Interviewer: The target is the ACT domain of Bacillus subtilis formyltetrahydrofolate deformylase: RLLVSCPDQPGIVSAVSAFLFEHGANIIESNQYTTDPEGGRFFLRIEFDCAGIREKKSSLQAAFASVAEKFDMTWSLTLASE

The starting antibody Fv, with each chain numbered sequentially, is: VH: QVQLQESGPGLVKPSETLSLTCTVSGFSVKYHDLHWVRQAPGKGLEWLGVIFIEGETDYNTPFTSRLTISVDTSKNQFSLKLSSVTAADTAVYYCARIGRGRELHWGQGTLVTVSS VL: EIVLTQSPDFQSVTPKEKVTITCRASQSILKRLHWYQQKPDQSPKLLIKHASELASGIPSRFSGSGSGTDFTLTINSLEAEDAATYYCQQSFQFPLTFGQGTKLEIK

Backbone model:
Amino acid sequence: RLLVSCPDQPGIVSAVSAFLFEHGANIIESNQYTTDPEGGRFFLRIEFDCAGIREKKSSLQAAFASVAEKFDMTWSLTLASE
Amino acid sequence: QVQLQESGPGLVKPSETLSLTCTVSGFSVKYHDLHWVRQAPGKGLEWLGVIFIEGETDYNTPFTSRLTISVDTSKNQFSLKLSSVTAADTAVYYCARIGRGRELHWGQGTLVTVSS
Amino acid sequence: EIVLTQSPDFQSVTPKEKVTITCRASQSILKRLHWYQQKPDQSPKLLIKHASELASGIPSRFSGSGSGTDFTLTINSLEAEDAATYYCQQSFQFPLTFGQGTKLEIK
Repeated sequence: RLLVSCPDQPGIVSAVSAFLFEHGANIIESNQYTTDPEGGRFFLRIEFDCAGIREKKSSLQAAFASVAEKFDMTWSLTLASE
Repeated sequence: QVQLQESGPGLVKPSETLSLTCTVSGFSVKYHDLHWVRQAPGKGLEWLGVIFIEGETDYNTPFTSRLTISVDTSKNQFSLKLSSVTAADTAVYYCARIGRGRELHWGQGTLVTVSS
Repeated sequence: EIVLTQSPDFQSVTPKEKVTITCRASQSILKRLHWYQQKPDQSPKLLIKHASELASGIPSRFSGSGSGTDFTLTINSLEAEDAATYYCQQSFQFPLTFGQGTKLEIK
């Protein structure tokens, strides 16, 4: 599960989806909400499946940092079994 | 002008539910992530959880089974319920809104004492 | 969970001296670090946001620096009113976390 909260701006969903695809993730469920396209808040919750996620978690979190910086995100990545 | 004000009973009996309300002005609760933080007497600050603009919540691990954060958009308020309290839950409780730089903007705080 | 460790825990200082407080994160948090001042029986007051941006109404003797894992709050020429406890807080990942605090007293 990936949780994201940030200022609303263009390209957030595209960047997150591309990131997950590039790391071999399959999205199971995606929920998003925004208050206003300009000057508002954005919320995203994605549940995904990824082979070898237990071994990849640290590198995936490190790699997501650049996406989080670009969009001013506060986020978390948690495993369903943890 | 942005203001947050906590309210609720200052005394709660052990094993009961602590219930607090944050009344806000200068912004609408439906457009912001809303947080609760507490501080036990003489101790540091502890983040309890958040309710997001969509209504999803994220609670700090120790509180996942006891904590409920909810929002009432019609009253422009959000609330905290903490079940099965003990003396360890005695603290000043702060409501907060996240700012544009993701810093916290705090209410005044309210002391809740858990005692028989 | 990102752990923030402040140093020192406590410092007794003379007015007009320069005070430096550090905050170390257990992993990189970029510049997503904020500093608060808390006086007895008061809510925390924002001093510095985003590692180095002075909050509105805060005297210029306060400054912040750092990125990644190592951050510093500086009080350049301490005033008596600066006696308080200082906290760092990160907003990079949930759960949001705070440093344990640094208490400054005037000597």

Every structure and outcome here is a computed prediction, with no measurement behind it.

What does VL L30→F do?

Designer: It ranks far higher and becomes the incumbent. In CDR-L1, leucine rests against target E69, while phenylalanine reaches both A65 and E69, a helical turn apart. VL F92 also picks up target A68, though VL F94 loses target S5. The broad ring probably covers this helix better.

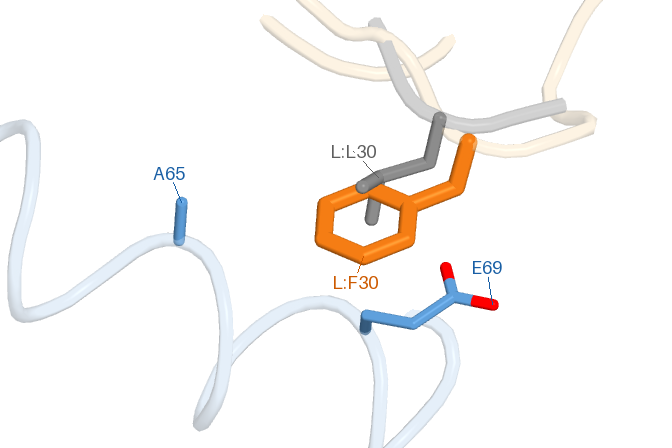
VL L30→F beside target A65 and E69, with the old side chain gray, the new one orange and target residues blue. In every panel, a dashed line is a polar contact in that particular model; a bond that most other predictions lack is treated as absent in the text.

Interviewer: What about VL F30→W with VL S91→Y?

Designer: The pair ranks lower and is dropped. Tryptophan touches the same target residues, A65 and E69, and VL 91 keeps its backbone hydrogen bond to target T74. The added bulk brings no new partners at either position, but the contacts don't explain the decline.

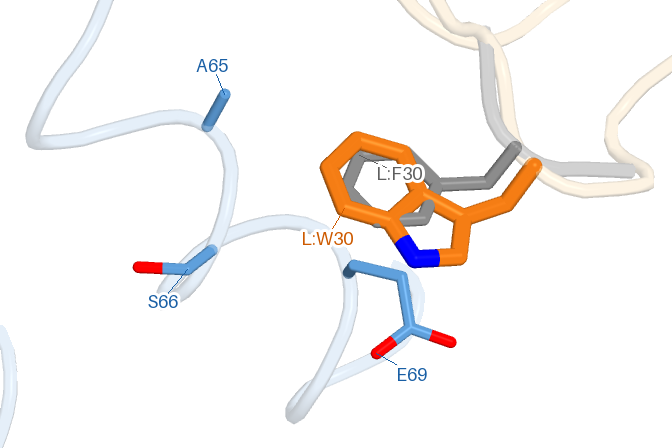
VL F30→W with target A65, S66 and E69.

Interviewer: And VH Y31→F with VL F92→I?

Designer: That variant is far inferior by the score. Either ring at VH 31 lies against target T35. In CDR-L3, isoleucine retains backbone bonding to target W75 but gives up phenylalanine's packing against target A65, A68, E69 and W75. That loss is the likelier cause, although the edits aren't separated.

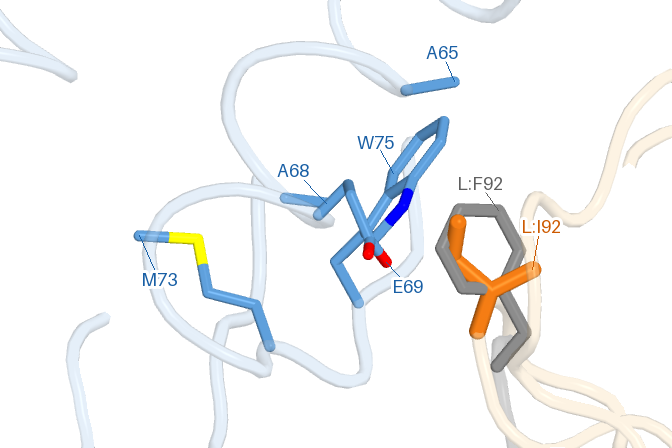
VL F92→I with target A65, A68, E69, M73 and W75.

Interviewer: How do VH E54→R and VH E56→D fare?

Designer: Together they are predicted to be helpful, and both carry forward. In CDR-H2, arginine stays against target Y33, losing glutamate's contact with F43 and hydrogen bond to N31. The shorter aspartate keeps target F43 and the salt bridge to R45, but loses the bridge to R1. Less crowding of negative charge in the loop might help, since the contacts alone don't account for the gain.

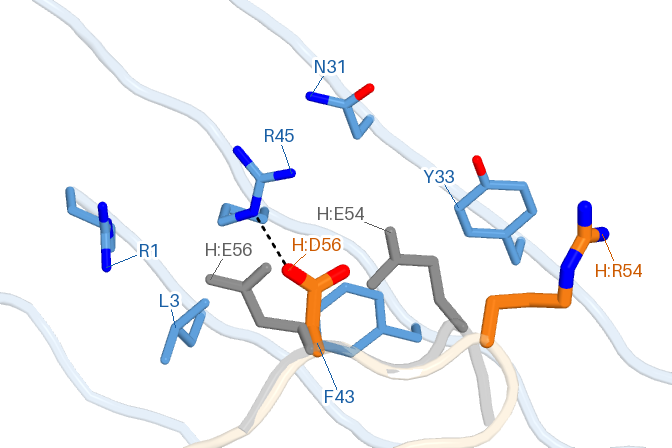
VH E54→R and VH E56→D with target R1, L3, N31, Y33, F43 and R45.

Interviewer: What happens with VL R32→K and VL F94→L?

Designer: The variant ranks lower, so the incumbent stays. Lysine preserves the salt bridge to target D72 but loses arginine's links to E69. Leucine keeps the backbone bond to target W75, while its packing shifts from T74 and W75 to T74 and S76. Either the lost charge pairing or the lost aromatic contact could be responsible.

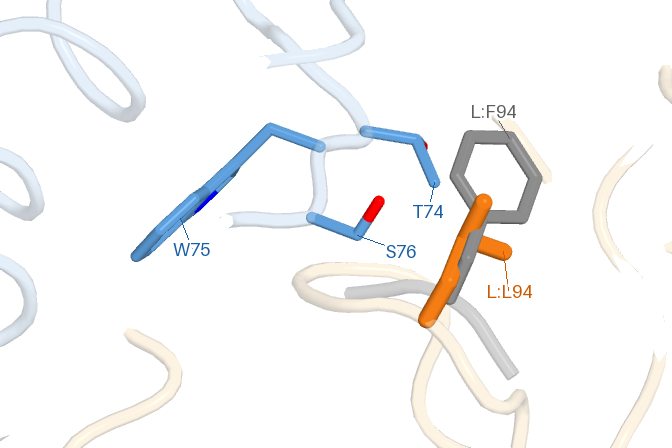
VL F94→L with target T74, W75 and S76.

Interviewer: What about VH Y31→D alone?

Designer: It is predicted to be harmless, ranking about level, and isn't adopted. Tyrosine leans on target T35, whereas aspartate only grazes T35 and R41. This CDR-H1 contact apparently contributes little.

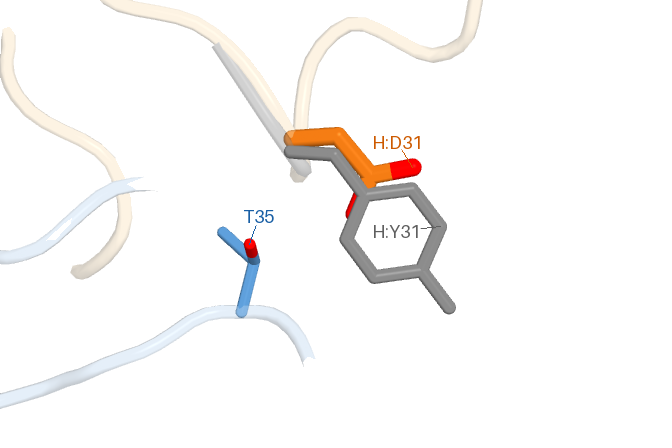
VH Y31→D with target T35.

Interviewer: And VH D56→Y?

Designer: The ranking hardly moves, and aspartate stays. Tyrosine trades the salt bridge to target R45 for packing across target N31, Y33, F43 and R45. A wider contact surface seems to compensate for the missing charge pair.

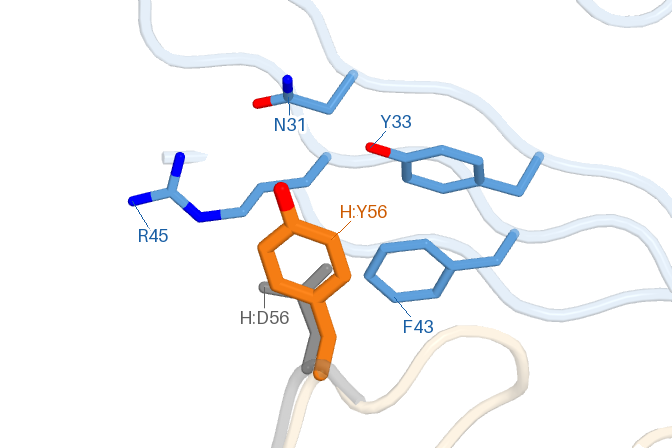
VH D56→Y with target N31, Y33, F43 and R45.

Interviewer: Suppose VH Y31→F, VH R54→E and VL L96→I come together?

Designer: By the score, that combination is inferior. Phenylalanine adds target P37 to its T35 contact. Glutamate regains target N31 and F43 and forms a salt bridge with R45, while VL 96 scarcely reaches target T74 in either form. The extra contacts don't explain the drop, and no single edit can be blamed.

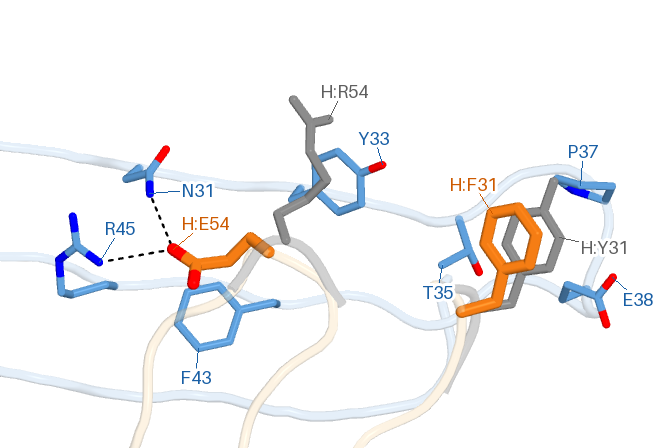
VH Y31→F and VH R54→E with target N31, Y33, T35, P37, E38, F43 and R45.

Interviewer: How does VH R54→H compare?

Designer: It roughly ties with the incumbent, which keeps arginine. Both side chains sit against target Y33, and VH I53 adds target F42. Arginine's length and full positive charge therefore look dispensable.

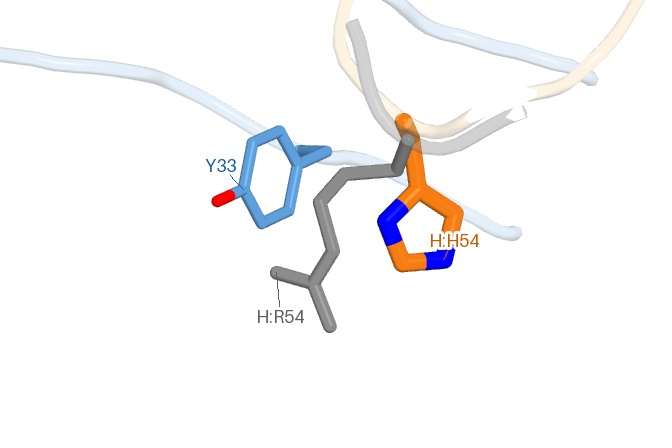
VH R54→H with target Y33.

Interviewer: What of VH F52→I with VL F92→L?

Designer: They are predicted to be very harmful. VH 52 keeps target F43 but exchanges S5 for L3, and neighboring VH I53 loses target T34, T35 and R41. Leucine at VL 92 only skims the target, losing both the ring's packing and the backbone bond to target W75. Both chains lose contacts, so either edit may matter.

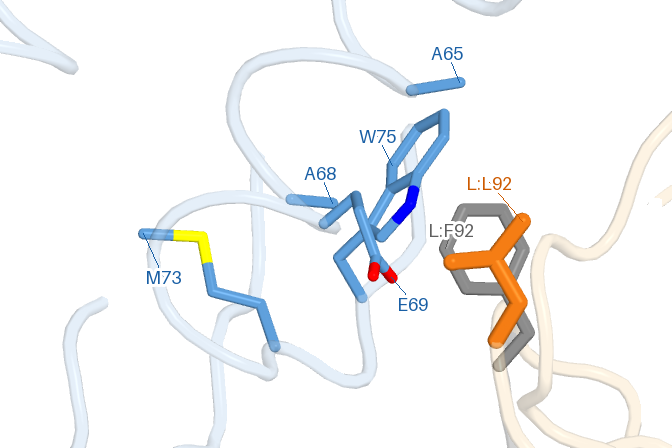
VL F92→L with target A65, A68, E69, M73 and W75.

Interviewer: And VL F92→Y by itself?

Designer: It ranks far lower. Tyrosine holds on to target A68 and W75, including the backbone bond, but loses A65 and E69. Only a hydroxyl has been added, so I infer that this site between helix and strand poorly accommodates the extra size or polarity.

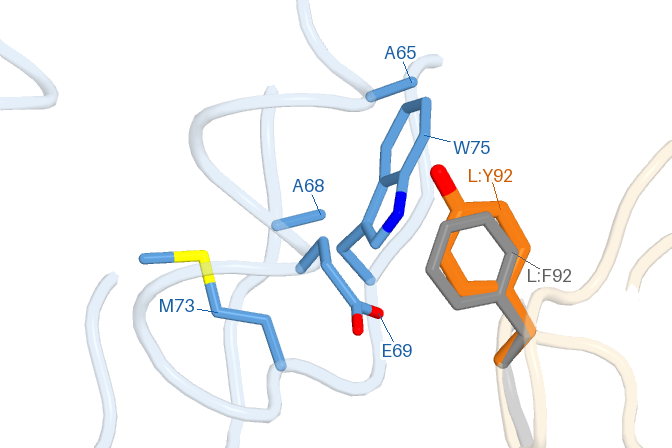
VL F92→Y with target A65, A68, E69, M73 and W75.

Interviewer: What comes of VH I53→Y with VL F30→R?

Designer: The result is far inferior by the score. In the incumbent, isoleucine nestles among target Y33, T34, T35, R41 and F43, and phenylalanine covers target A65 and E69. The variant can't be placed reliably on the target, so its contacts are unknown. Crowding by tyrosine and loss of the ring against the helix are both plausible.

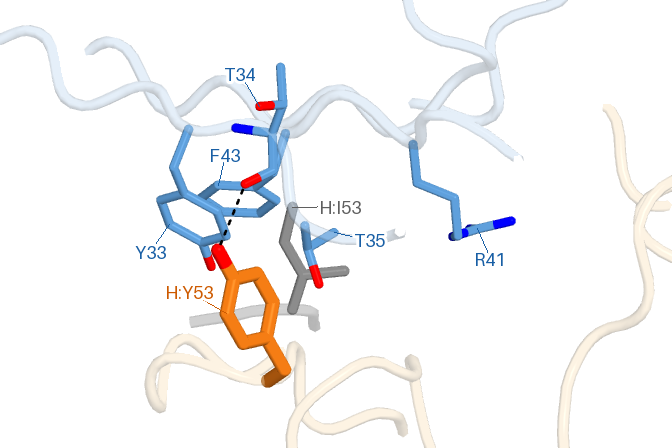
VH I53→Y with target Y33, T34, T35, R41 and F43.

Interviewer: How about VH R54→V with VL F94→S?

Designer: This also ranks far lower, with no trustworthy arrangement of the complex. The replaced arginine touches target Y33, and the replaced phenylalanine lies against target T74 and W75. A small, polar serine probably can't supply that packing, but valine's share is unresolved.

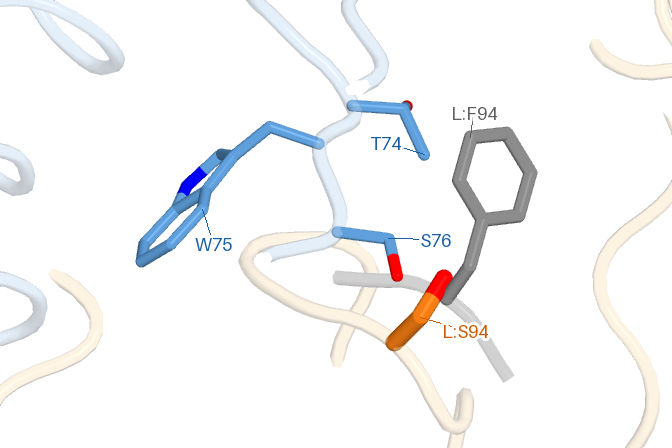
VL F94→S with target T74, W75 and S76.

Interviewer: And VH R54→L?

Designer: That edit is predicted to be harmful and is left behind. Leucine spreads from target Y33 onto Q32 and F43, and VH H32 gains target R41. However, VH I53 loses target T34 and R41, and VH R102 stops packing against target D72. More contact here may come at the expense of the fit elsewhere.

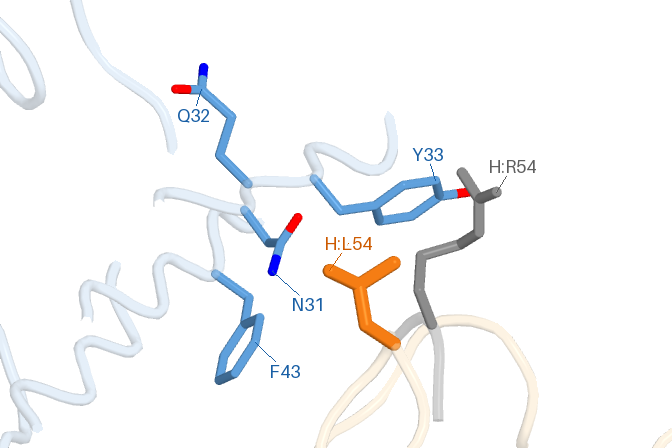
VH R54→L with target N31, Q32, Y33 and F43.

Interviewer: What do VH Y31→D, VH R54→G and VL Q93→M do together?

Designer: They rank higher, and all three enter the incumbent. Aspartate and glycine largely withdraw from target T35 and Y33 respectively, while VH I53 gains target F42. Methionine lies against target W75 as glutamine does, and its nonpolar chain may suit that ring better. Glycine might also relax CDR-H2. The aspartate edit is neutral alone, which points toward the other two without separating them.

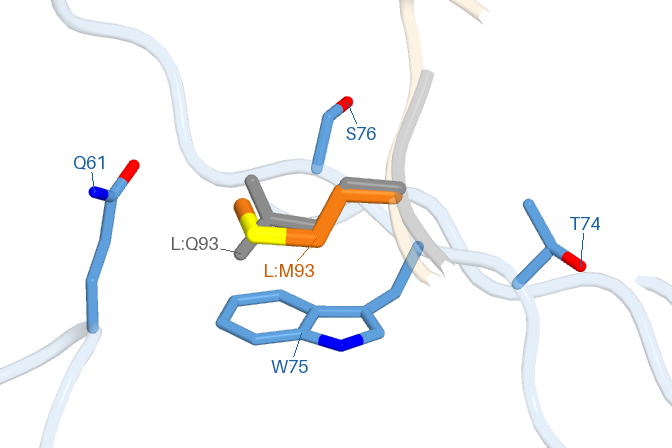
VL Q93→M with target Q61, T74, W75 and S76.

Interviewer: What about VH F52→I, VH R102→K and VL F92→Y?

Designer: The variant ranks far lower, and its placement is too uncertain to assign contacts. It alters the VH ring against target S5 and F43, the arginine hydrogen-bonded to target S5 and T74, and the VL ring spanning the helix and target W75. VL F92→Y is very unfavorable alone and could suffice, so this says little about lysine.

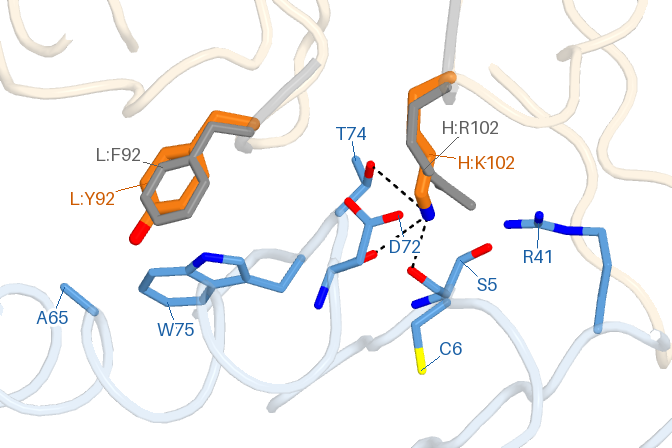
VH R102→K and VL F92→Y with target S5, C6, R41, A65, D72, T74 and W75.

Interviewer: And VH R102→S with VL R32→K?

Designer: This pair is superior by the score, and both edits are kept. In CDR-H3, serine surrenders the hydrogen bonds to target S5 and T74, but also removes a positive charge near target R41. Lysine loses the salt bridge to target E69, keeps the one to D72, and hydrogen-bonds to the backbone of D72 and M73. Relief of repulsion, the new bonds or both could explain the gain.

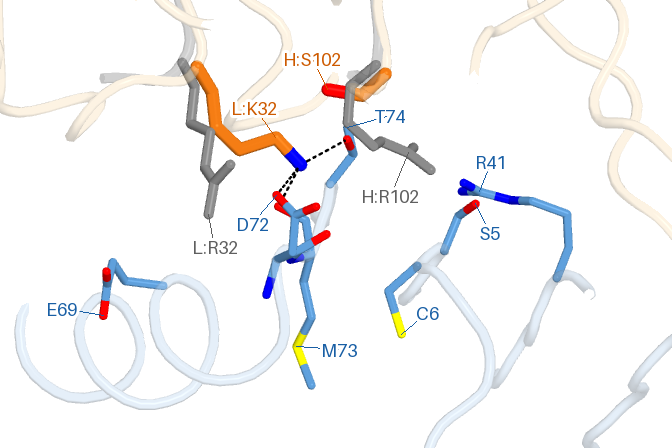
VH R102→S and VL R32→K with target S5, C6, R41, E69, D72, M73 and T74.

Interviewer: Which design ranks highest overall?

Designer: That variant does, far above the start and with a confidently predicted interface. It carries VH Y31→D, E54→G, E56→D and R102→S, plus VL L30→F, R32→K and Q93→M.

Its sequence is: VH: QVQLQESGPGLVKPSETLSLTCTVSGFSVKDHDLHWVRQAPGKGLEWLGVIFIGGDTDYNTPFTSRLTISVDTSKNQFSLKLSSVTAADTAVYYCARIGRGSELHWGQGTLVTVSS VL: EIVLTQSPDFQSVTPKEKVTITCRASQSIFKKLHWYQQKPDQSPKLLIKHASELASGIPSRFSGSGSGTDFTLTINSLEAEDAATYYCQQSFMFPLTFGQGTKLEIK

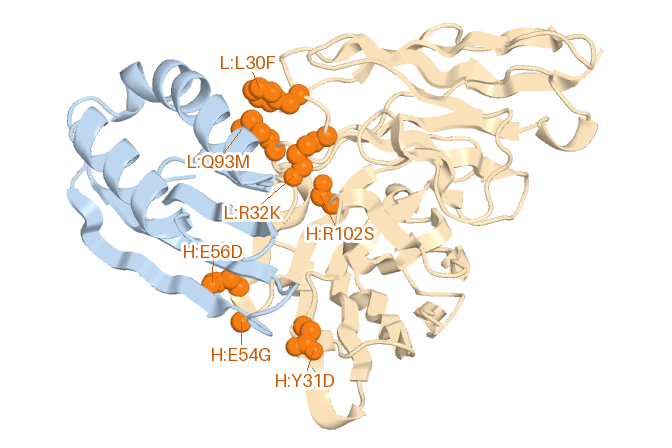
The final complex, with the target pale blue, the binder pale orange and side chains that differ from the start as orange spheres.

Interviewer: What does this target want from a binder?

Designer: The predictions favor nonpolar cover over the target's helix at A65 to E69 and its strand at W75. Phenylalanine at VL 30 and VL 92 has the clearest support. VL F94 and VL M93 also meet target W75, though their evidence comes from combined edits. The backbones of VL 91, 92 and 94 hydrogen-bond to that strand, and a positive side chain at VL 32 pairs with target D72.

On VH, the favored designs keep hydrophobic F52 and I53 against target F43, with VH D33 pairing with target R41 and VH D58 touching target L3, although neither aspartate is varied. VH 56 accepts aspartate or tyrosine, and the top design has small residues at VH 31, 54 and 102.

The predictions argue against tyrosine at VL 92 and leucine at VH 54, and more tentatively against aliphatic residues at VL 92 or positive charge near target R41. Extra contacts alone don't reliably raise a design's rank.